# Mutating a minibinder against a DUF1330 protein

The target is a DUF1330 domain-containing protein from Halomonadaceae.

Target sequence: MSHVYVVGQVTVNDPERWLDYVERIPETLASWGGEVIMRGQRASTLAGQPGHPNIVMLRFPDMHAVEQWYDSPEYQALIPLRDAAAQVDLAAYEG

Starting binder, 90 residues: MAKEKLKKLIEEIMEEFKEIGLEEYTSDFRIIKEHIDKNIAKQIRLVKRFMRFILKYIKSKGDPEIYDKLRKIVEKYDKKLDEILEEVKQ

Every structure and binding effect described here is computed, not measured.

## E24->D, D28->T, E34->R, R49->I

Problem: Do these mutations make the starting binder a weaker partner for the target?

Solution: Yes, it is predicted to be far weaker, and the start remains the baseline. No reliable pose emerges. Binder E24 only grazes the target, but D28 pairs with target R39 and W18, E34 hydrogen-bonds to target Q41, and R49 forms salt bridges with target D20 and E23. Disturbing these polar links together may be too much.

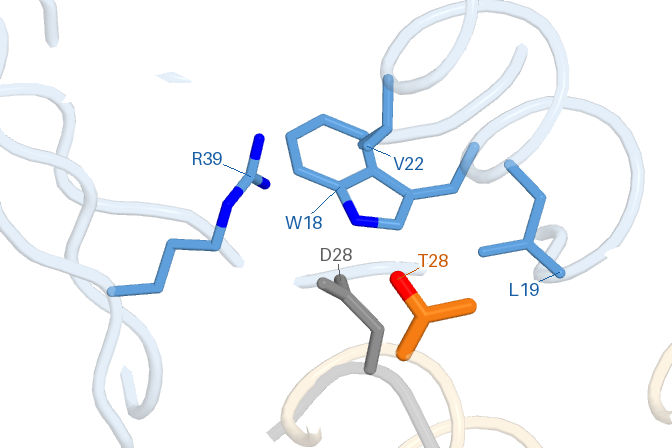
D28->T near target W18 and R39, with the variant laid onto the earlier pose (old side chain gray, new orange, target residues blue). These views use one predicted model apiece and draw its polar contacts as dashes; the text counts only contacts that most of the models share.

## E24->M, D28->N

Problem: Quick check on this pair: gain, loss, or wash?

Solution: A predicted gain, and this candidate becomes the baseline. Where E24 grazed target R39, the flexible, nonpolar M24 lies against the target's V36, M38 and R39. Binder N28 gives up the salt bridge to R39 but keeps the hydrogen bond to target W18 and touches L19. The added packing plausibly outweighs both that bridge and binder R30's lost hydrogen bond to target Q41.

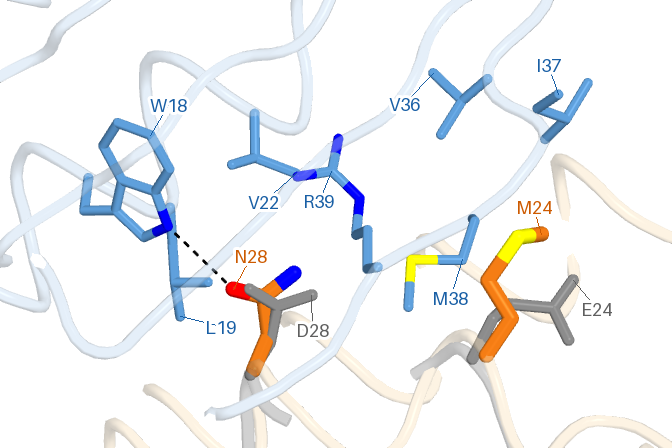
D28->N and E24->M near target W18, L19 and V36 to R39.

## E34->S, R49->F

Problem: Is this variant a weaker or stronger partner for the target?

Solution: Far weaker, the prediction suggests. The shorter S34 loses the hydrogen bond to target Q41. F49 cannot form salt bridges with target D20 and E23, and in a shifted pose it sits against R39, G40 and Q41 instead. Binder M24, N28 and I31 also lose contacts, so the disruption spreads beyond the mutated sites.

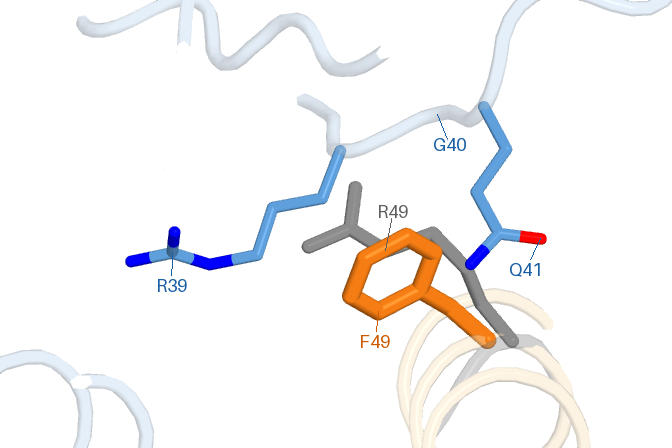
R49->F near target R39, G40 and Q41, with the old binder laid onto the new pose.

## R30->I, H35->E, F53->L

Problem: Do these mutations strengthen the binder's hold on the target?

Solution: No, modelled binding gets much weaker, with no dependable pose. In the baseline, R30 rests on target Q41, H35 hydrogen-bonds to the backbone of target V12 and touches P15, and F53 covers target E23. Losing the rings at 35 and 53 may matter, but the effects cannot be separated.

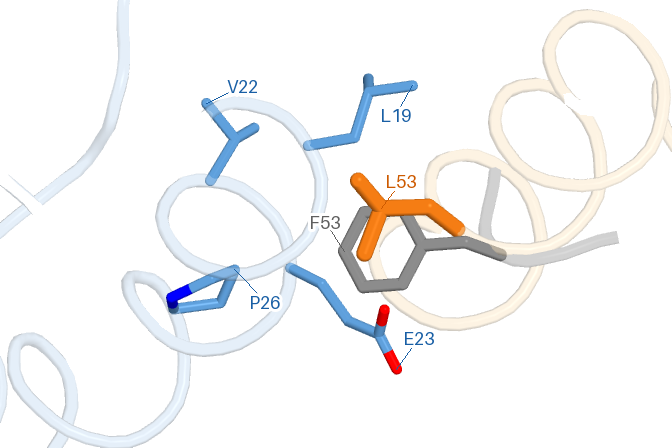
F53->L near target L19, V22, E23 and P26.

## M24->P, I32->M, E34->I, Y57->D

Problem: Does binding get worse or better with this variant?

Solution: Much worse, by prediction. M32 still meets target L19, but the other sites nearly let go. P24 leaves target V36 and M38, I34 cannot hydrogen-bond to target Q41, and D57 only brushes target P26, which tyrosine covered. Proline may also distort the binder's second helix.

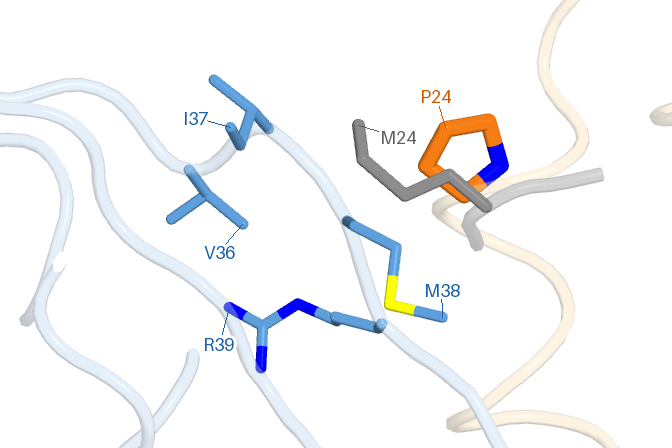
M24->P near target V36, I37, M38 and R39.

## M24->I, R49->N

Problem: True or false: compared with the baseline, these mutations change binding very little.

Solution: True, as modelled, and the baseline stays. I24 lies along target V36, I37 and M38, and its backbone hydrogen-bonds to R39. N49 loses the salt bridges to target D20 and E23. Either those bridges are dispensable here or isoleucine makes up for them.

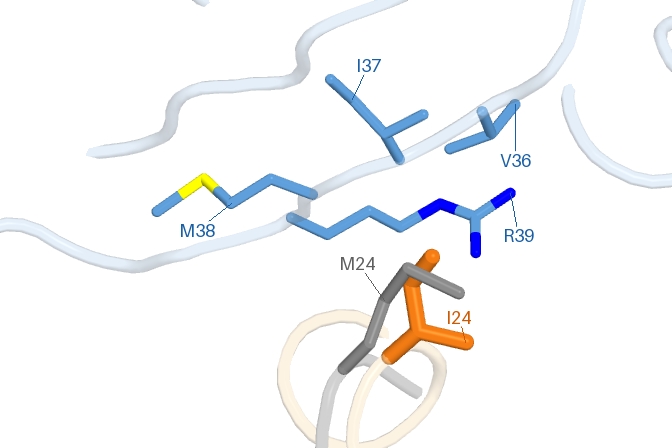
M24->I near target V36, I37, M38 and R39.

## I31->R, I32->T, K42->R, K61->I

Problem: Does this set make the binder a weaker partner?

Solution: Yes, far weaker in the prediction, which finds no trustworthy pose. In the baseline, I31 nestles against target V12 and N54, and I32 against target L19. Charged arginine and polar threonine probably suit these spots poorly. K42->R keeps the charge facing target E16, while K61 has no steady contact to lose.

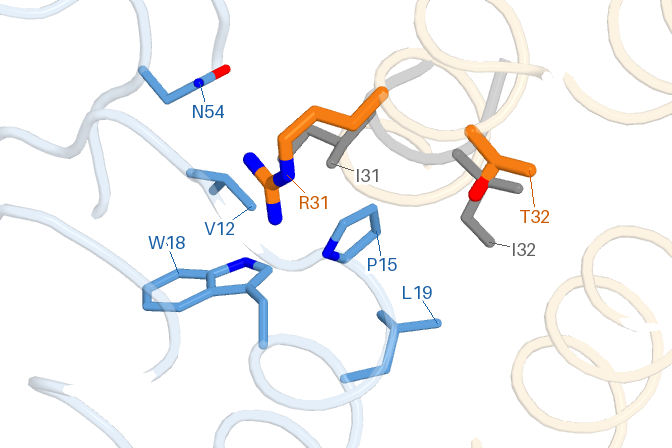
I31->R and I32->T near target V12, L19 and N54, with the variant laid onto the earlier pose.

## M24->V, H35->V

Problem: Gain, loss, or wash for these two valines?

Solution: A large predicted loss. V24 touches target M38 and makes a backbone hydrogen bond to R39, but no longer reaches V36. V35 keeps target P15 but loses the hydrogen bond to V12. Valine may be too short at either site, and a new contact between binder F50 and target V22 does not compensate.

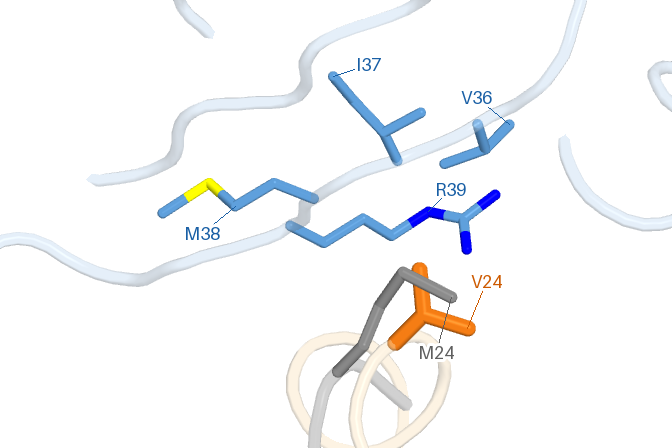
M24->V near target V36, I37, M38 and R39.

## M24->S, N28->H, L46->S

Problem: Is this candidate a weaker or stronger partner?

Solution: Much weaker, it appears from the model. S24 only skims target R39. H28 leans on target P15, W18 and L19 but lacks the hydrogen bond to W18. S46 trades packing on target E16 and L19 for a hydrogen bond to E16, and binder I32 also leaves L19. Lost nonpolar coverage is a likely cause.

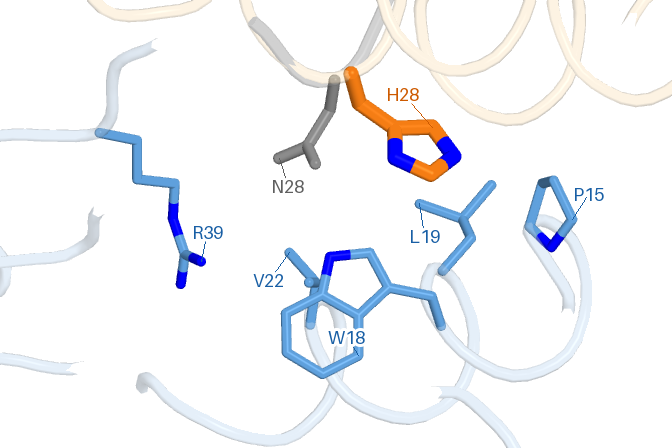
N28->H near target P15, W18 and L19.

## M24->F, R30->S

Problem: Does this pair strengthen the hold on the target?

Solution: No, predicted binding weakens. Yet F24 spans target V36 through R39, and S30 hydrogen-bonds to target Q41, where arginine only packed. Binder S27 does lose touch with R39, but the contacts do not clearly explain the result.

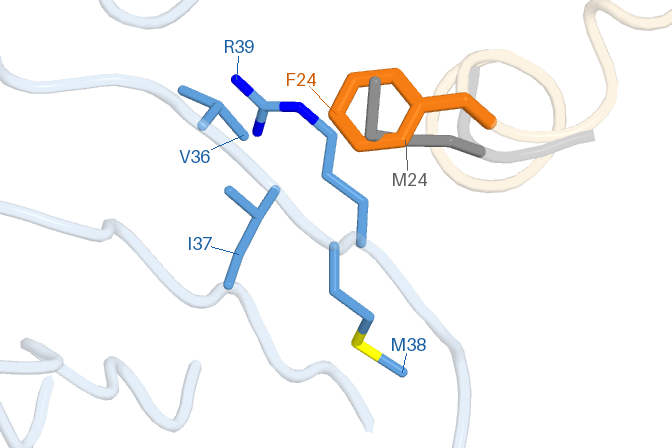
M24->F near target V36, I37, M38 and R39.

## F50->M, K61->D

Problem: Can you tell whether binding gets worse or better here?

Solution: Worse, the computation suggests. M50 meets target L19 just as F50 does, and neither residue at 61 steadily touches the target. The contacts leave the drop unexplained, though losing a rigid ring or reversing a charge could contribute.

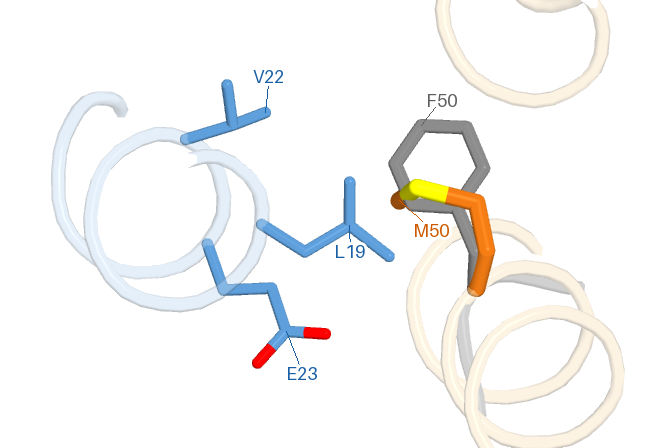
F50->M near target L19, V22 and E23.

## I31->A, F53->L, K61->I

Problem: True or false: these mutations change binding very little.

Solution: False; predicted binding deteriorates sharply, and the pose becomes uncertain. Alanine removes most of the side chain lying against target V12 and N54, and leucine replaces the ring over target E23. Position 61 has no steady contact in the baseline, so thinner packing at 31 or 53 is the likelier explanation.

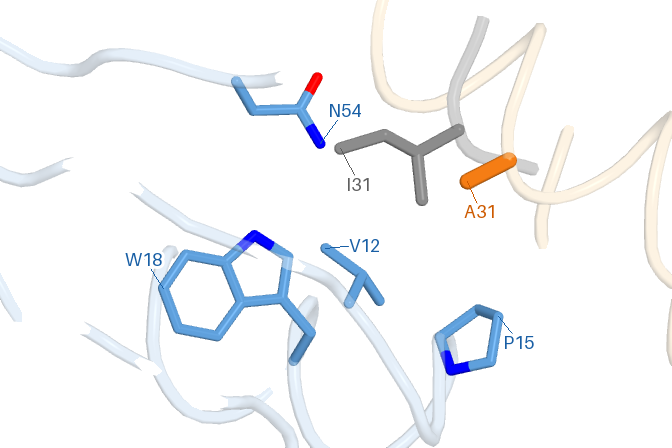
I31->A near target V12, P15, W18 and N54.

## A2->P, R30->Q, P64->K, I66->L

Problem: Do these mutations weaken the binder's grip?

Solution: No, predicted binding is essentially unchanged, and the baseline stays. Positions 2, 64 and 66 make no lasting target contact, and Q30 rests on target Q41 as arginine does. Binder L46 picks up target P15, while binder E34 loses its hydrogen bond to Q41, so that bond seems not to be essential.

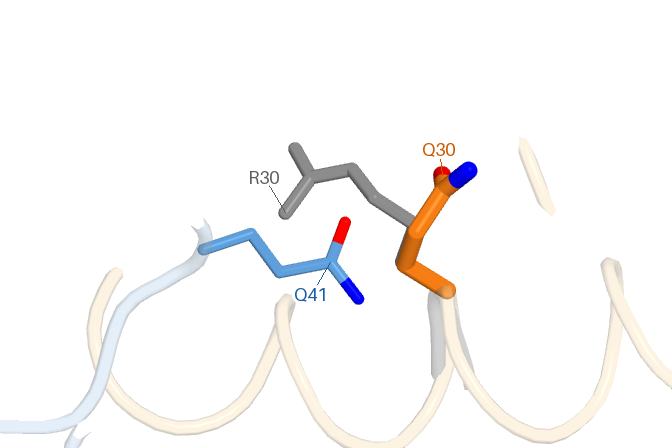
R30->Q beside target Q41.

## N28->Y, K42->E, L46->H, K61->F

Problem: Quick check on this set: gain, loss, or wash?

Solution: A heavy predicted loss, with no credible pose. Tyrosine may crowd the spot where N28 hydrogen-bonds to target W18. K42->E puts a like charge in place of target E16's salt-bridge partner, and histidine brings polarity where L46 covers target L19. Any of these could hurt; position 61 has no steady contact beforehand.

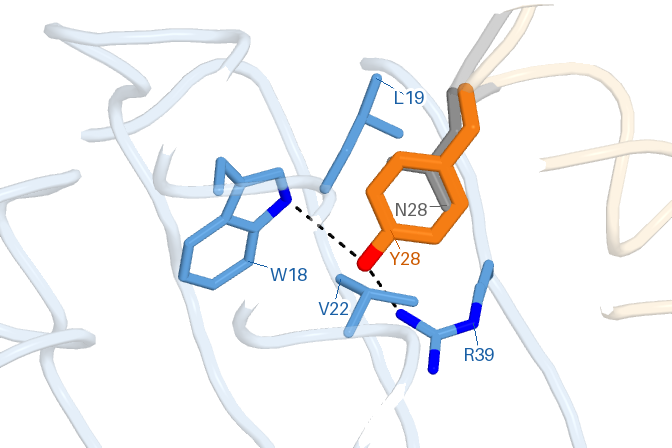
N28->Y near target W18, L19, V22 and R39.

## H35->F, K42->L, F50->Y

Problem: Is this variant a weaker or stronger partner?

Solution: Stronger, the model indicates, and it becomes the baseline. F35 gives up histidine's hydrogen bond but spreads over target V12, N13 and P15. L42 drops the salt bridge to target E16 and only grazes it. Y50 stays on target L19, and binder L46 gains P15. Broader nonpolar coverage around P15 plausibly repays the lost polar links, though no mutation is isolated.

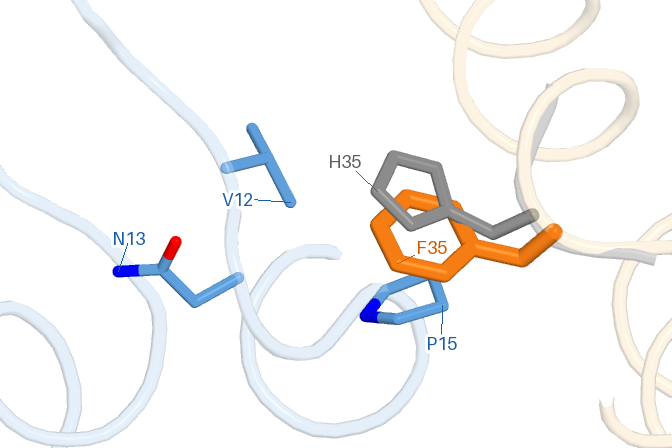
H35->F near target V12, N13 and P15.

## S27->A, I32->F, Q43->I, Y57->E

Problem: Do these mutations strengthen the hold on the target?

Solution: Yes, modelled binding strengthens, making this the new baseline. F32 reaches target P15 as well as L19. Like their predecessors, A27 sits against target R39 and G40, I43 brushes P15, and E57 meets P26. Binder L42, R49 and F53 gain packing on target E16, L19 and P26 respectively, while M24 leaves R39 and N28 leaves L19. A closer fit along the target's helix may explain the gain.

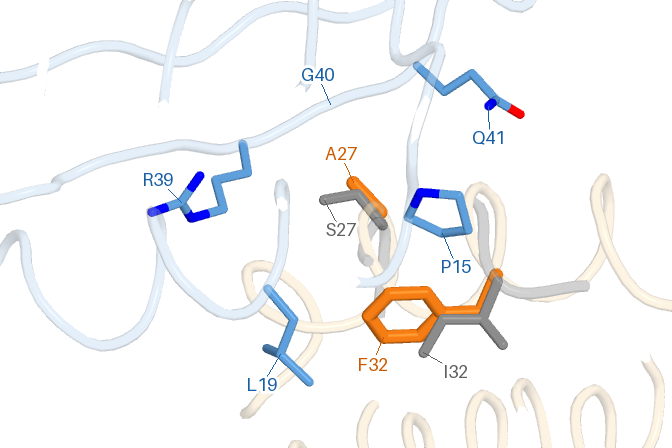
S27->A and I32->F near target P15, L19, R39 and G40.

## M24->S, N28->E

Problem: Does binding get worse or better with this pair?

Solution: Worse, according to the prediction. E28 keeps the hydrogen bond to target W18 and adds a salt bridge to R39, but S24 abandons target V36 and I37. This roughly reverses the trade made by E24->M and D28->N, again suggesting that the packing is worth more than the bridge.

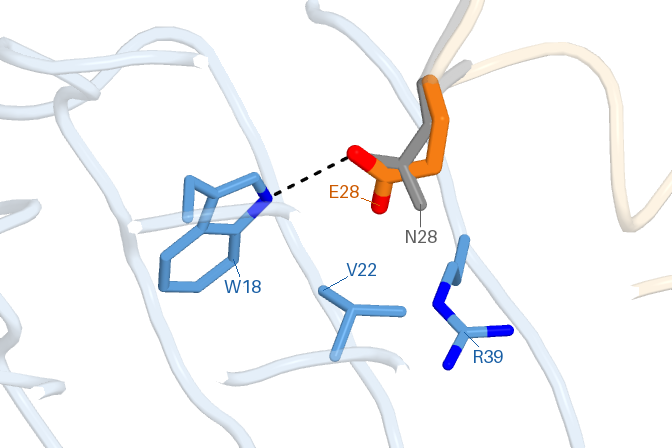
N28->E near target W18, V22 and R39.

## A2->K, L6->A

Problem: True or false: compared with the baseline, these mutations change binding very little.

Solution: True, in the computed result, so the baseline stays. Both sites lie on the binder's first helix and make no steady target contact before or after. Binder I43 settles against target P15, to no evident effect.

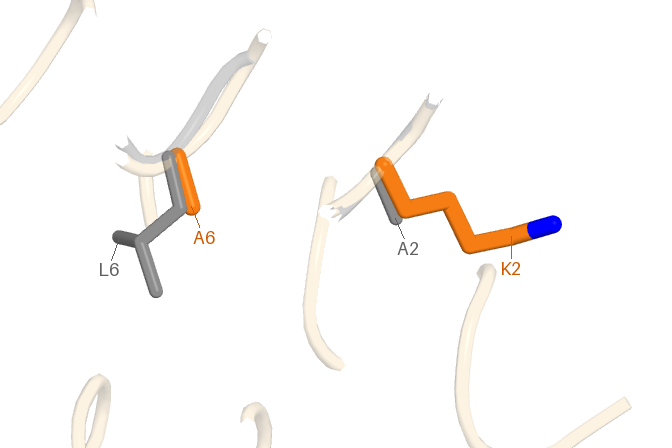
A2->K and L6->A, with no target residue close enough to be drawn.

## R30->Q, M51->L

Problem: Do these mutations make the binder a weaker partner?

Solution: No, predicted binding stays about level, and neither is kept. Q30 again takes arginine's place against target Q41, suggesting that this contact needs no positive charge. Position 51 makes no lasting target contact with either side chain.

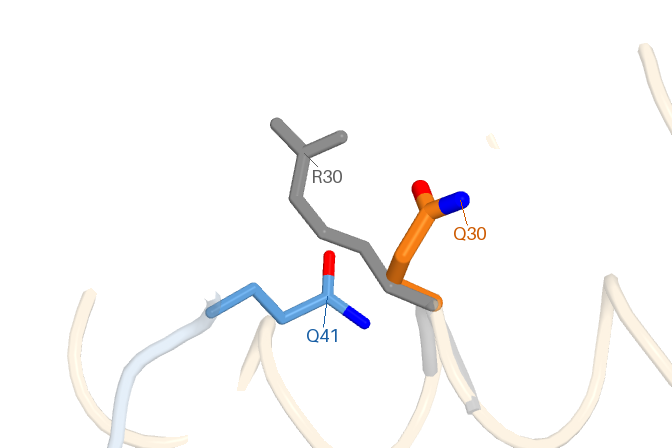
R30->Q beside target Q41.

## The final design

The best design carries E24->M, S27->A, D28->N, I32->F, H35->F, K42->L, Q43->I, F50->Y and Y57->E. It is predicted to bind far better than the start, with a confidently modelled interface.

Final sequence: MAKEKLKKLIEEIMEEFKEIGLEMYTANFRIFKEFIDKNIALIIRLVKRYMRFILKEIKSKGDPEIYDKLRKIVEKYDKKLDEILEEVKQ

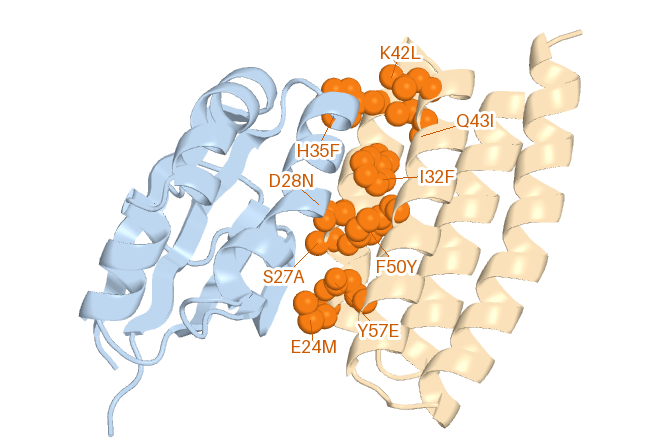
The final complex, with the target pale blue, the binder pale orange and the side chains that differ from the start as orange spheres.

## What this target wants from a binder

The predictions favor broad nonpolar packing from the binder's second and third helices, although mutations made in groups leave individual preferences as inferences.

On the second helix, they favor methionine, or perhaps isoleucine, at 24 against target V36 and I37, and isoleucine at 31 against target V12 and N54. Phenylalanines at 32 and 35 cover the target's V12, P15 and L19. A small residue fits at 27 beside target G40, and asparagine at 28 supplies a hydrogen bond to target W18. Target Q41 accepts arginine or glutamine at 30, with glutamate at 34.

On the third helix, they favor leucines at 42 and 46 near target E16, and aromatic rings at 50 and 53 over target L19, E23 and P26. R49 complements the target's acidic D20 and E23, though its salt bridges may be replaceable.

The predictions argue against serine or proline at 24, a small or charged residue at 31, a ring at 28 and a polar residue at 46. They also discourage giving up nonpolar packing to gain a salt bridge with target R39.